Interviewer: The target is peptide-methionine (R)-S-oxide reductase, with this sequence: MDNAEWKKRLSELQYKILREADTEDPWTGAYLKVKTAGVYHCAACNNPLFASGTKFNSKTGWPSFWQPVHPERVITRPDPRYNMERTEVLCAHCDGHLGHVFNDGPQPTGLRYCVNSVALYLRPSKDATDRP

The starting minibinder is: QSEEELEREVYREMYEELKREARRRLRANGLPGTEEEVRRALDPSFSAEEFGRLYERIRRRLQ

Co-folded model of the target and the binder:
């Protein structure tokens, strides 16, 4: 799907973040303090990305996860934008920008996936028997 | 509630300090430091430990 079609489907803010690699303002995102059990999907293409069980309070202004649901669900690549050394995280299905990953996270991975809430859509656990 | 109000004030001050530092780093890298650039550079600029220390420092100051 090209960006013209994404612009029709996504909100203006979703498009700026997912397709133009913008960042939501810190401490404003809908999922920052959410503790609901479920799986966070790409807001654009519905690719499952992060389970709620890997979400943690990083004390930053953005939702943080220590691992995706599967390594193949995300792409990581160097991000030299603004002459900074960062590792960008993208949705592996639609190439949507999610955020960045850092090496200052908790065990077991030591990773902090710092992701924009606007790039995500939480699908809550609908059946209590499937909950951890 | 006063605890919730304190936390909002802490985050507001954290955001202003983070913006100033991000702008400084952008300018040191030869960029203008526009509001858009600052916004897009915030999340990579600080470790989780740095965020935590800044939170506690500001909270103590506002208490």
């Amino acid at each position: 799907m090209d960006n013209a079609e994404w612009k029709k489907r996504l909100s203006e803010l979703q498009y700026k973040i997912l397709r133009e690699a913008d960042t939501e303002d810190p401490w404003t995102g809908a999922y920052l303090k959410v503790k609901t059990a479920g799986v966070y999907h790409c807001a654009a293409c519905n690719n499952p990305l992060f389970a709620s069980g890997t979400k943690f309070n990083s004390k930053t202004g953005w939702p943080s996860f220590w691992q995706p649901v599967h390594p193949e669900r995300v792409i990581t690549r160097p991000d030299p934008r603004y002459n900074m050394e960062r590792t960008e995280v993208l949705c592996a299905h639609c190439d949507g920008h999610l955020g960045h990953v850092f090496n200052d996270g908790p065990q077991p991975t030591g990773l902090r996936y710092c992701v924009n809430s606007v790039a995500l859509y939480l699908r809550p656990s609908k059946d209590a028997t499937d909950r951890p | 509630q006063s605890e919730e109000e304190l936390e909002r004030e802490v985050y507001r001050e954290m955001y202003e300090e983070l913006k100033r530092e991000a702008r400084r780093r952008l300018r040191a890298n030869g960029l203008p430091g526009t509001e858009e650039e600052v916004r897009r550079a915030l999340d990579p600029s600080f470790s989780a430990e740095e965020f935590g220390r800044l939170y506690e420092r500001i909270r103590r100051r506002l208490q």

All structures and outcomes here are predictions, with no binding measurements behind them. How does the binder fare with L42P, D43V and A48P?

Designer: It comes out about level, so the parent sequence stays. In helix 2, proline 42 trades the target's P26 and W62 for M84, while valine 43 keeps target W62 but loses C114. In helix 3, proline 48 rests against target S58, D104 and R112 but gives up a backbone hydrogen bond to D104. Gains and losses may cancel.

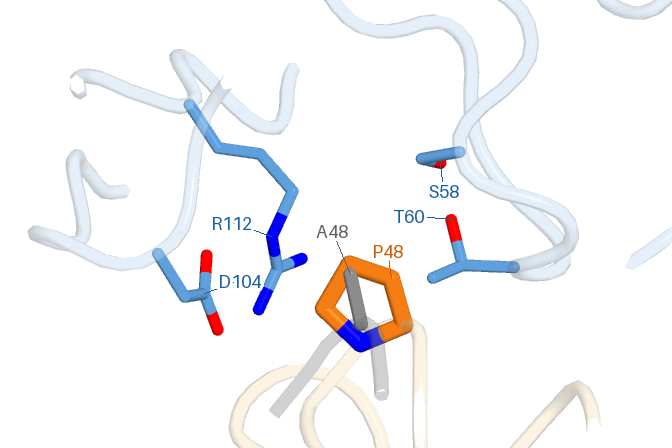
A48P is shown with the old side chain gray, the new one orange, and target S58, T60, D104 and R112 blue. Here and below, any dashes link polar atoms that lie close in one sampled model; only those that persist from model to model count as bonds in the text.

Interviewer: What about A48R alone?

Designer: The calculation has no real preference, and alanine stays. Arginine reaches target F56, S58, D104 and R112 and hydrogen-bonds to the D104 backbone. Its positive charge sits near that of R112, which may offset the added contact.

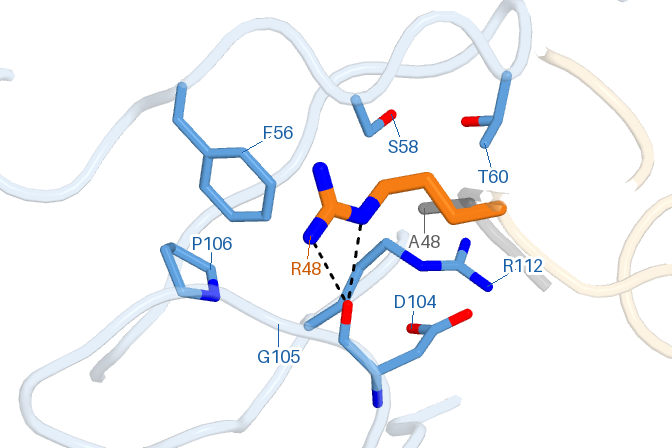
A48R is shown near target F56, S58, D104 and R112.

Interviewer: And A48L?

Designer: That variant comes out ahead and becomes the parent sequence. Leucine lies against target S58, D104 and R112, although binder F51 loses touch with target W27. Leucine probably fills this patch without arginine's charge or proline's backbone constraint.

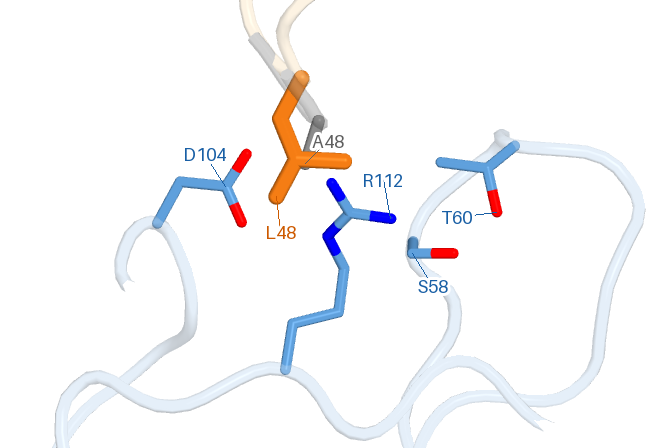
A48L is shown beside target S58, D104 and R112.

Interviewer: What happens with Y11V, M14V and R39H?

Designer: They are strongly disfavored. Both helix 1 valines still touch target W27, but binder Y15 loses W27 and binder L42 loses target P26. Histidine 39 replaces a salt bridge to target D22 with a hydrogen bond to D25. Thinner cover of the tryptophan and the lost charge pair may outweigh new polar contacts from binder R40 and D43.

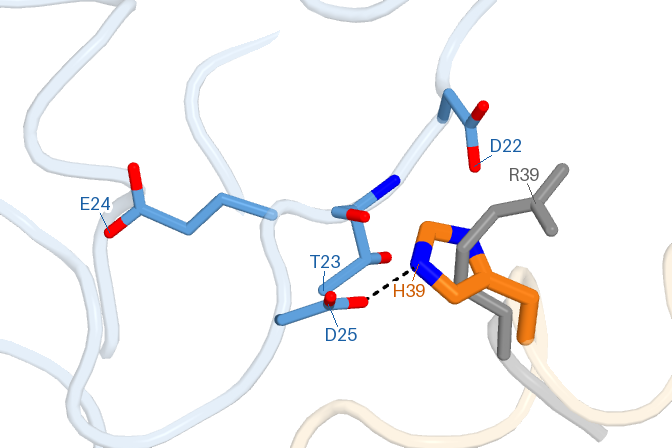
R39H is shown with target D22, T23, E24 and D25.

Interviewer: How about Y15H, L31Q and F51R?

Designer: This variant falls far behind, with no reliable placement on the target. In the parent sequence, Y15 meets target D25, P26 and W27, loop residue L31 meets target Y82, and F51 meets target T60. All become more polar, but their effects cannot be separated.

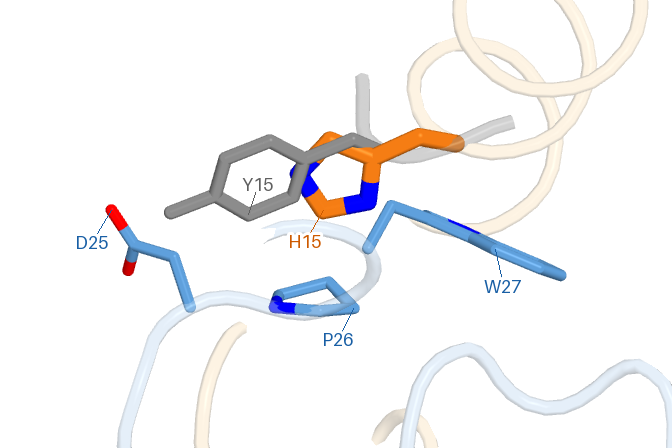
Y15H is shown with target D25, P26 and W27.

Interviewer: What do E7R, R40G and A41E do?

Designer: The calculation heavily disfavors them and cannot settle on a bound arrangement. The mutations remove the salt bridges from E7 to target K33 and from R40 to target D22, and put a charge where alanine touches target M84. Any of these could hurt.

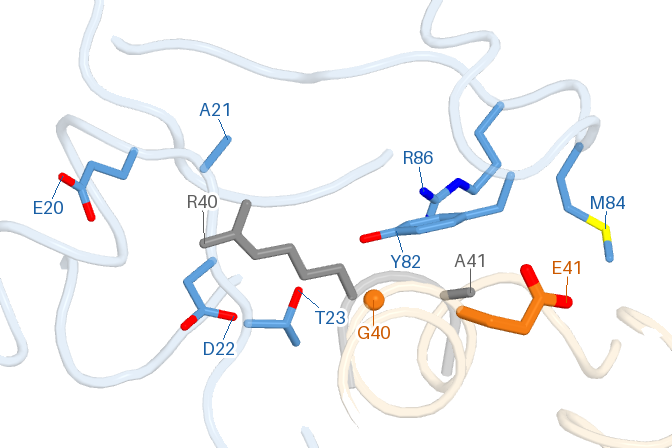
R40G and A41E are shown near target D22, Y82, M84 and R86.

Interviewer: And E7S, Y11M and L42I?

Designer: They come out behind in the prediction. Serine 7, in helix 1, loses the salt bridge to target K33, while methionine 11 still meets target W27. Isoleucine 42 keeps target W62 but loses P26. Either loss may contribute.

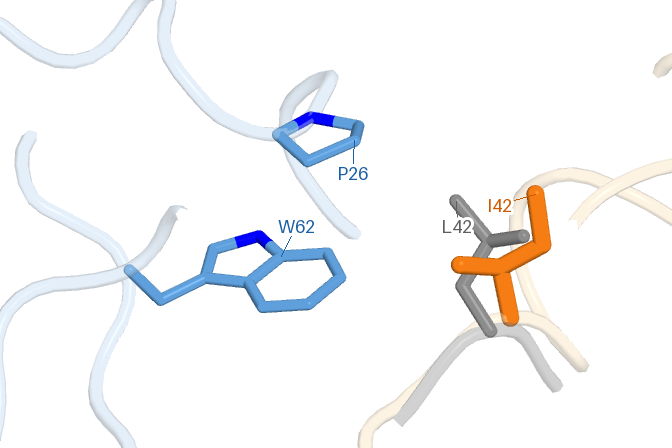
L42I is shown beside target P26 and W62.

Interviewer: Where do L26F, E37W and R40N land?

Designer: Far behind, and without a trustworthy model of the complex. All three original residues touch target Y82, and R40 also pairs with target D22. The larger rings may crowd the tyrosine, and asparagine cannot supply the salt bridge.

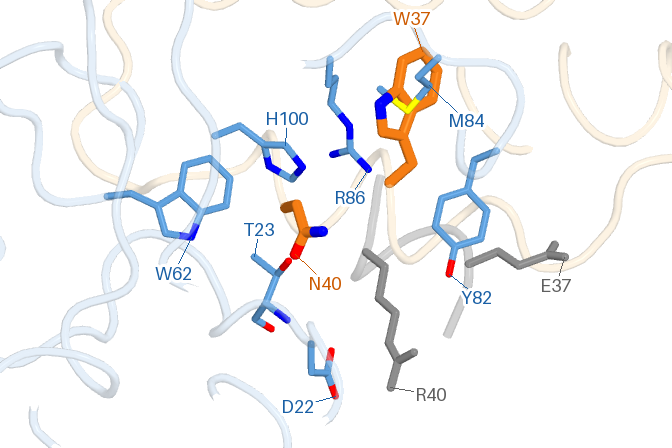
R40N and E37W are laid onto the parent's pose near target D22, Y82 and R86.

Interviewer: What does L42I do by itself?

Designer: It is disfavored by the calculation. Contact with target W62 again survives while P26 is lost. Isoleucine branches closer to the backbone than leucine, a shape that seems to fit less well with this parent's neighboring residues.

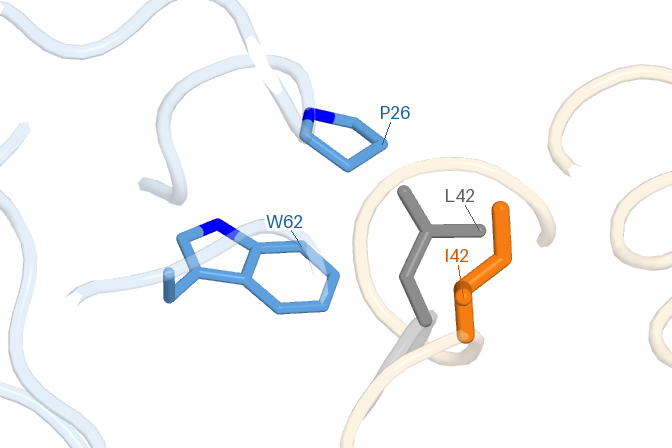
L42I is shown with target P26 and W62.

Interviewer: How do R27K, L48K and I58R fare?

Designer: The variant comes out behind. Binder positions 27 and 58 have no lasting contact with the target before or after. Lysine 48 only grazes target S58, whereas leucine covers S58, D104 and R112. Losing that cover is a plausible cause, though binder D43 also loses target W62 and F102, and the other mutations could affect the fold.

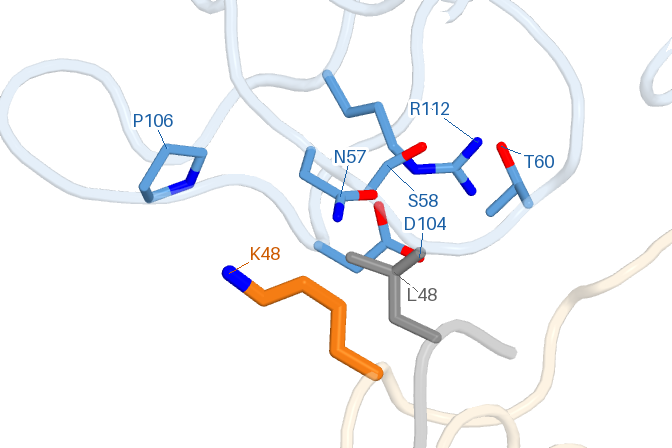
L48K is shown near target S58, D104 and R112.

Interviewer: And Y15L?

Designer: That mutation is strongly disfavored, leaving the binder's position uncertain. Tyrosine lies along target D25, P26 and W27 and hydrogen-bonds to D25. Leucine is shorter and has no polar tip, so it plausibly suits this acidic edge poorly.

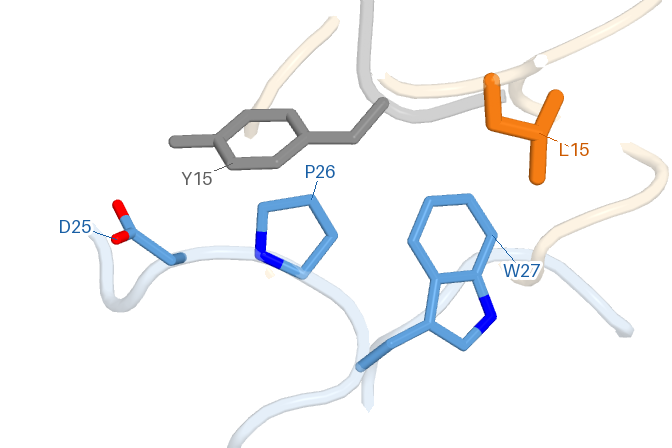
Y15L is laid onto the parent's pose beside target D25, P26 and W27.

Interviewer: What about L42I, P44G and S45N?

Designer: Together they come out ahead, and all three join L48 in the parent sequence. Isoleucine again meets target W62 without P26. Glycine 44 only brushes target M84, R86 and F102, where proline sits snugly, while asparagine 45 gains contact with M84. Elsewhere, binder R39 pairs with target D25 as binder Y15 lets go of it, and binder Y55 reaches target K59. Since L42I alone is disfavored, the neighboring mutations probably compensate, perhaps by letting helix 2 settle differently.

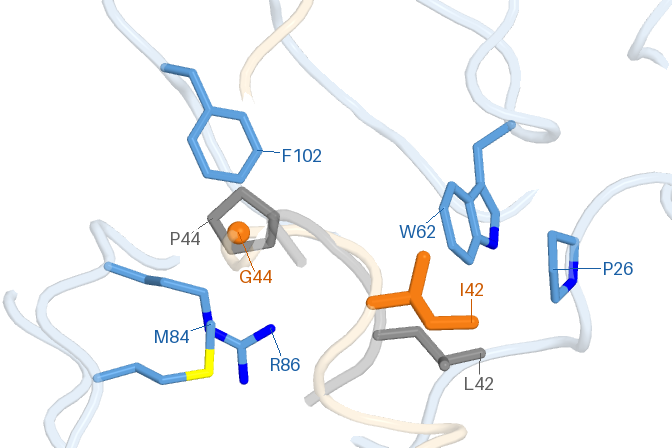
P44G and L42I are shown with target P26, W62, M84, R86 and F102.

Interviewer: How does Y15K compare with that parent?

Designer: It is favored by the calculation and carried forward. Lysine keeps the contacts with target P26 and W27 and adds a salt bridge to D25, which binder K19 now pairs with too. Its long carbon chain can apparently stand in for the ring, while its charged end offers the aspartate a partner that leucine cannot.

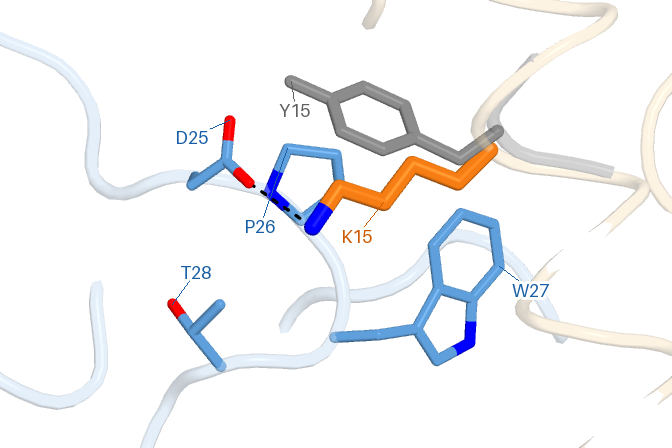
Y15K is shown beside target D25, P26, W27 and T28.

Interviewer: And A41V?

Designer: The prediction is essentially a tie, so alanine remains. Valine sits against target Y82 and M84, which alanine only skims, but the salt bridge from binder K19 to target D25 disappears. There seems to be room for a slightly larger side chain, with no net reward.

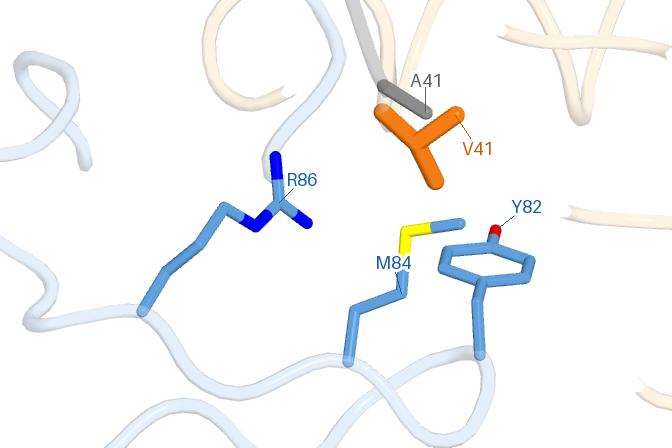
A41V is shown near target Y82, M84 and R86.

Interviewer: What comes of R40D, L48A and F51Y?

Designer: They are disfavored. Aspartate 40 forms a salt bridge with target R81, but now faces the like charge of target D22, arginine's former partner. Alanine 48 keeps target D104 while losing S58 and R112. Tyrosine 51 touches target K59 and T60 just as phenylalanine does. The earlier preference for leucine over alanine suggests that position 48 bears part of the cost, and the charge reversal may add to it.

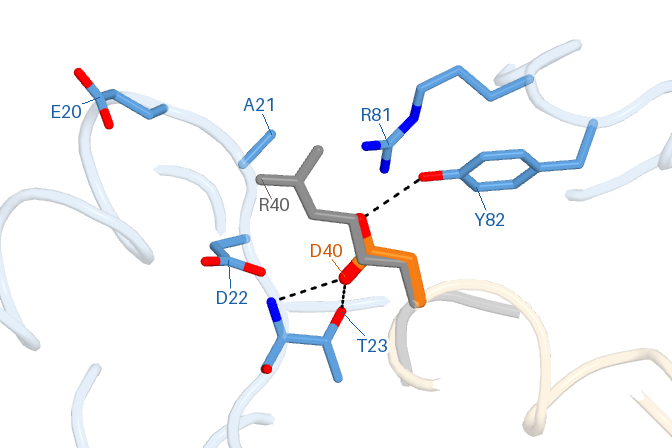
R40D is shown with target D22, T23, R81 and Y82.

Interviewer: How about N29M, R39E and F51Y?

Designer: This variant ends up far behind, with no dependable bound structure. In the parent sequence, N29 lightly touches target N83, F51 lies on target K59 and T60, and R39 pairs with target D22 while running along T23, E24 and D25. Glutamate would likely be repelled by that acidic stretch, although nothing isolates its effect.

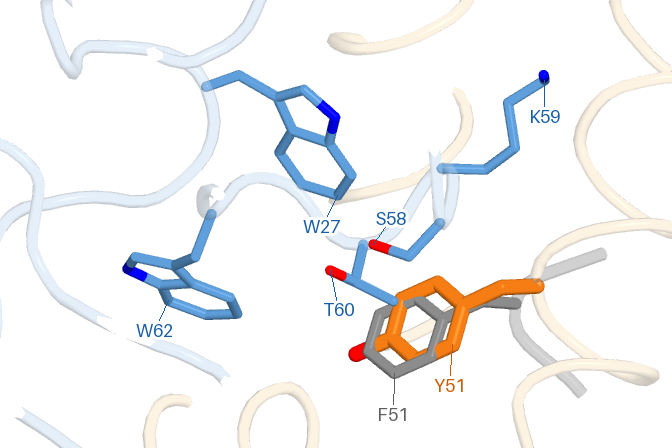
F51Y is shown near target W27, K59, T60 and W62.

Interviewer: And L31V, E35P and N45L?

Designer: The calculation favors them, and they enter the parent sequence. In the loop, valine 31 keeps target Y82 and adds N83. Leucine 45 meets target M84 as asparagine does, but may be a better hydrophobic match. Position 35 stays clear of the target, so any effect of proline is probably on the shape of helix 2. Binder A41 also regains target M84, and binder D43 trades target F102 for H100. No single mutation can take the credit.

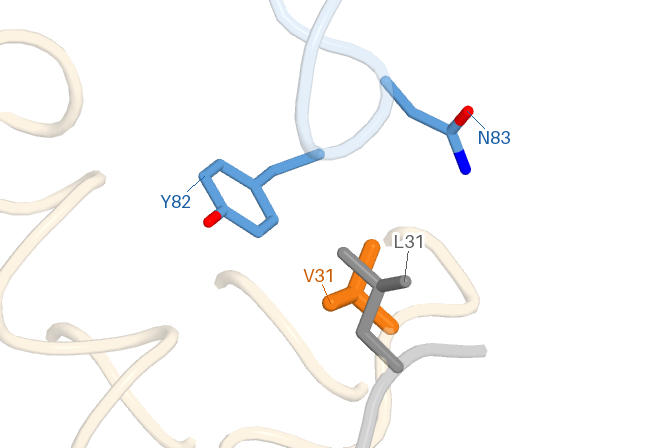
L31V is shown beside target Y82 and N83.

Interviewer: Which design is best overall?

Designer: That last variant, which comes out far ahead of the start with a confidently predicted interface. It carries Y15K, L31V, E35P, L42I, P44G, S45L and A48L, giving this sequence: QSEEELEREVYREMKEELKREARRRLRANGVPGTPEEVRRAIDGLFSLEEFGRLYERIRRRLQ

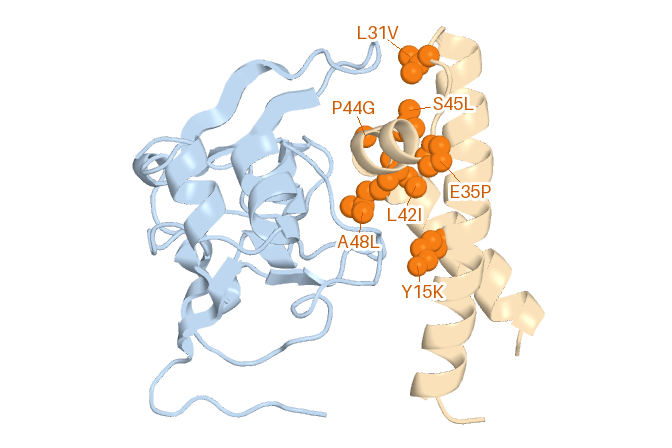
The final complex is shown with the target pale blue, the binder pale orange, and side chains that differ from the start as orange spheres.

Interviewer: So what does this target want from a binder?

Designer: The predictions favor substantial side chains around target W27, supplied by binder Y11, M14, K15 and L18. They also favor positive charge along the adjoining acidic stretch, with binder R39 and R40 pairing with target D22, and lysine near target D25. In the final model, K19 makes that salt bridge.

Hydrophobic residues cover much of the rest. Binder V31, A41 and L45 meet the target loop from Y82 to M84, and leucine is the preferred residue tried at 48, against target S58, D104 and R112. Binder I42 and D43 lie on target W62, with D43 also making polar contacts to target R86 and H100.

The predictions argue against leucine at 15, and against isoleucine at 42 without the accompanying mutations at 44 and 45. Variants that replace either arginine at 39 or 40, shrink the side chains around target W27, or give up L48 also come out behind, though that evidence comes mostly from combined mutations.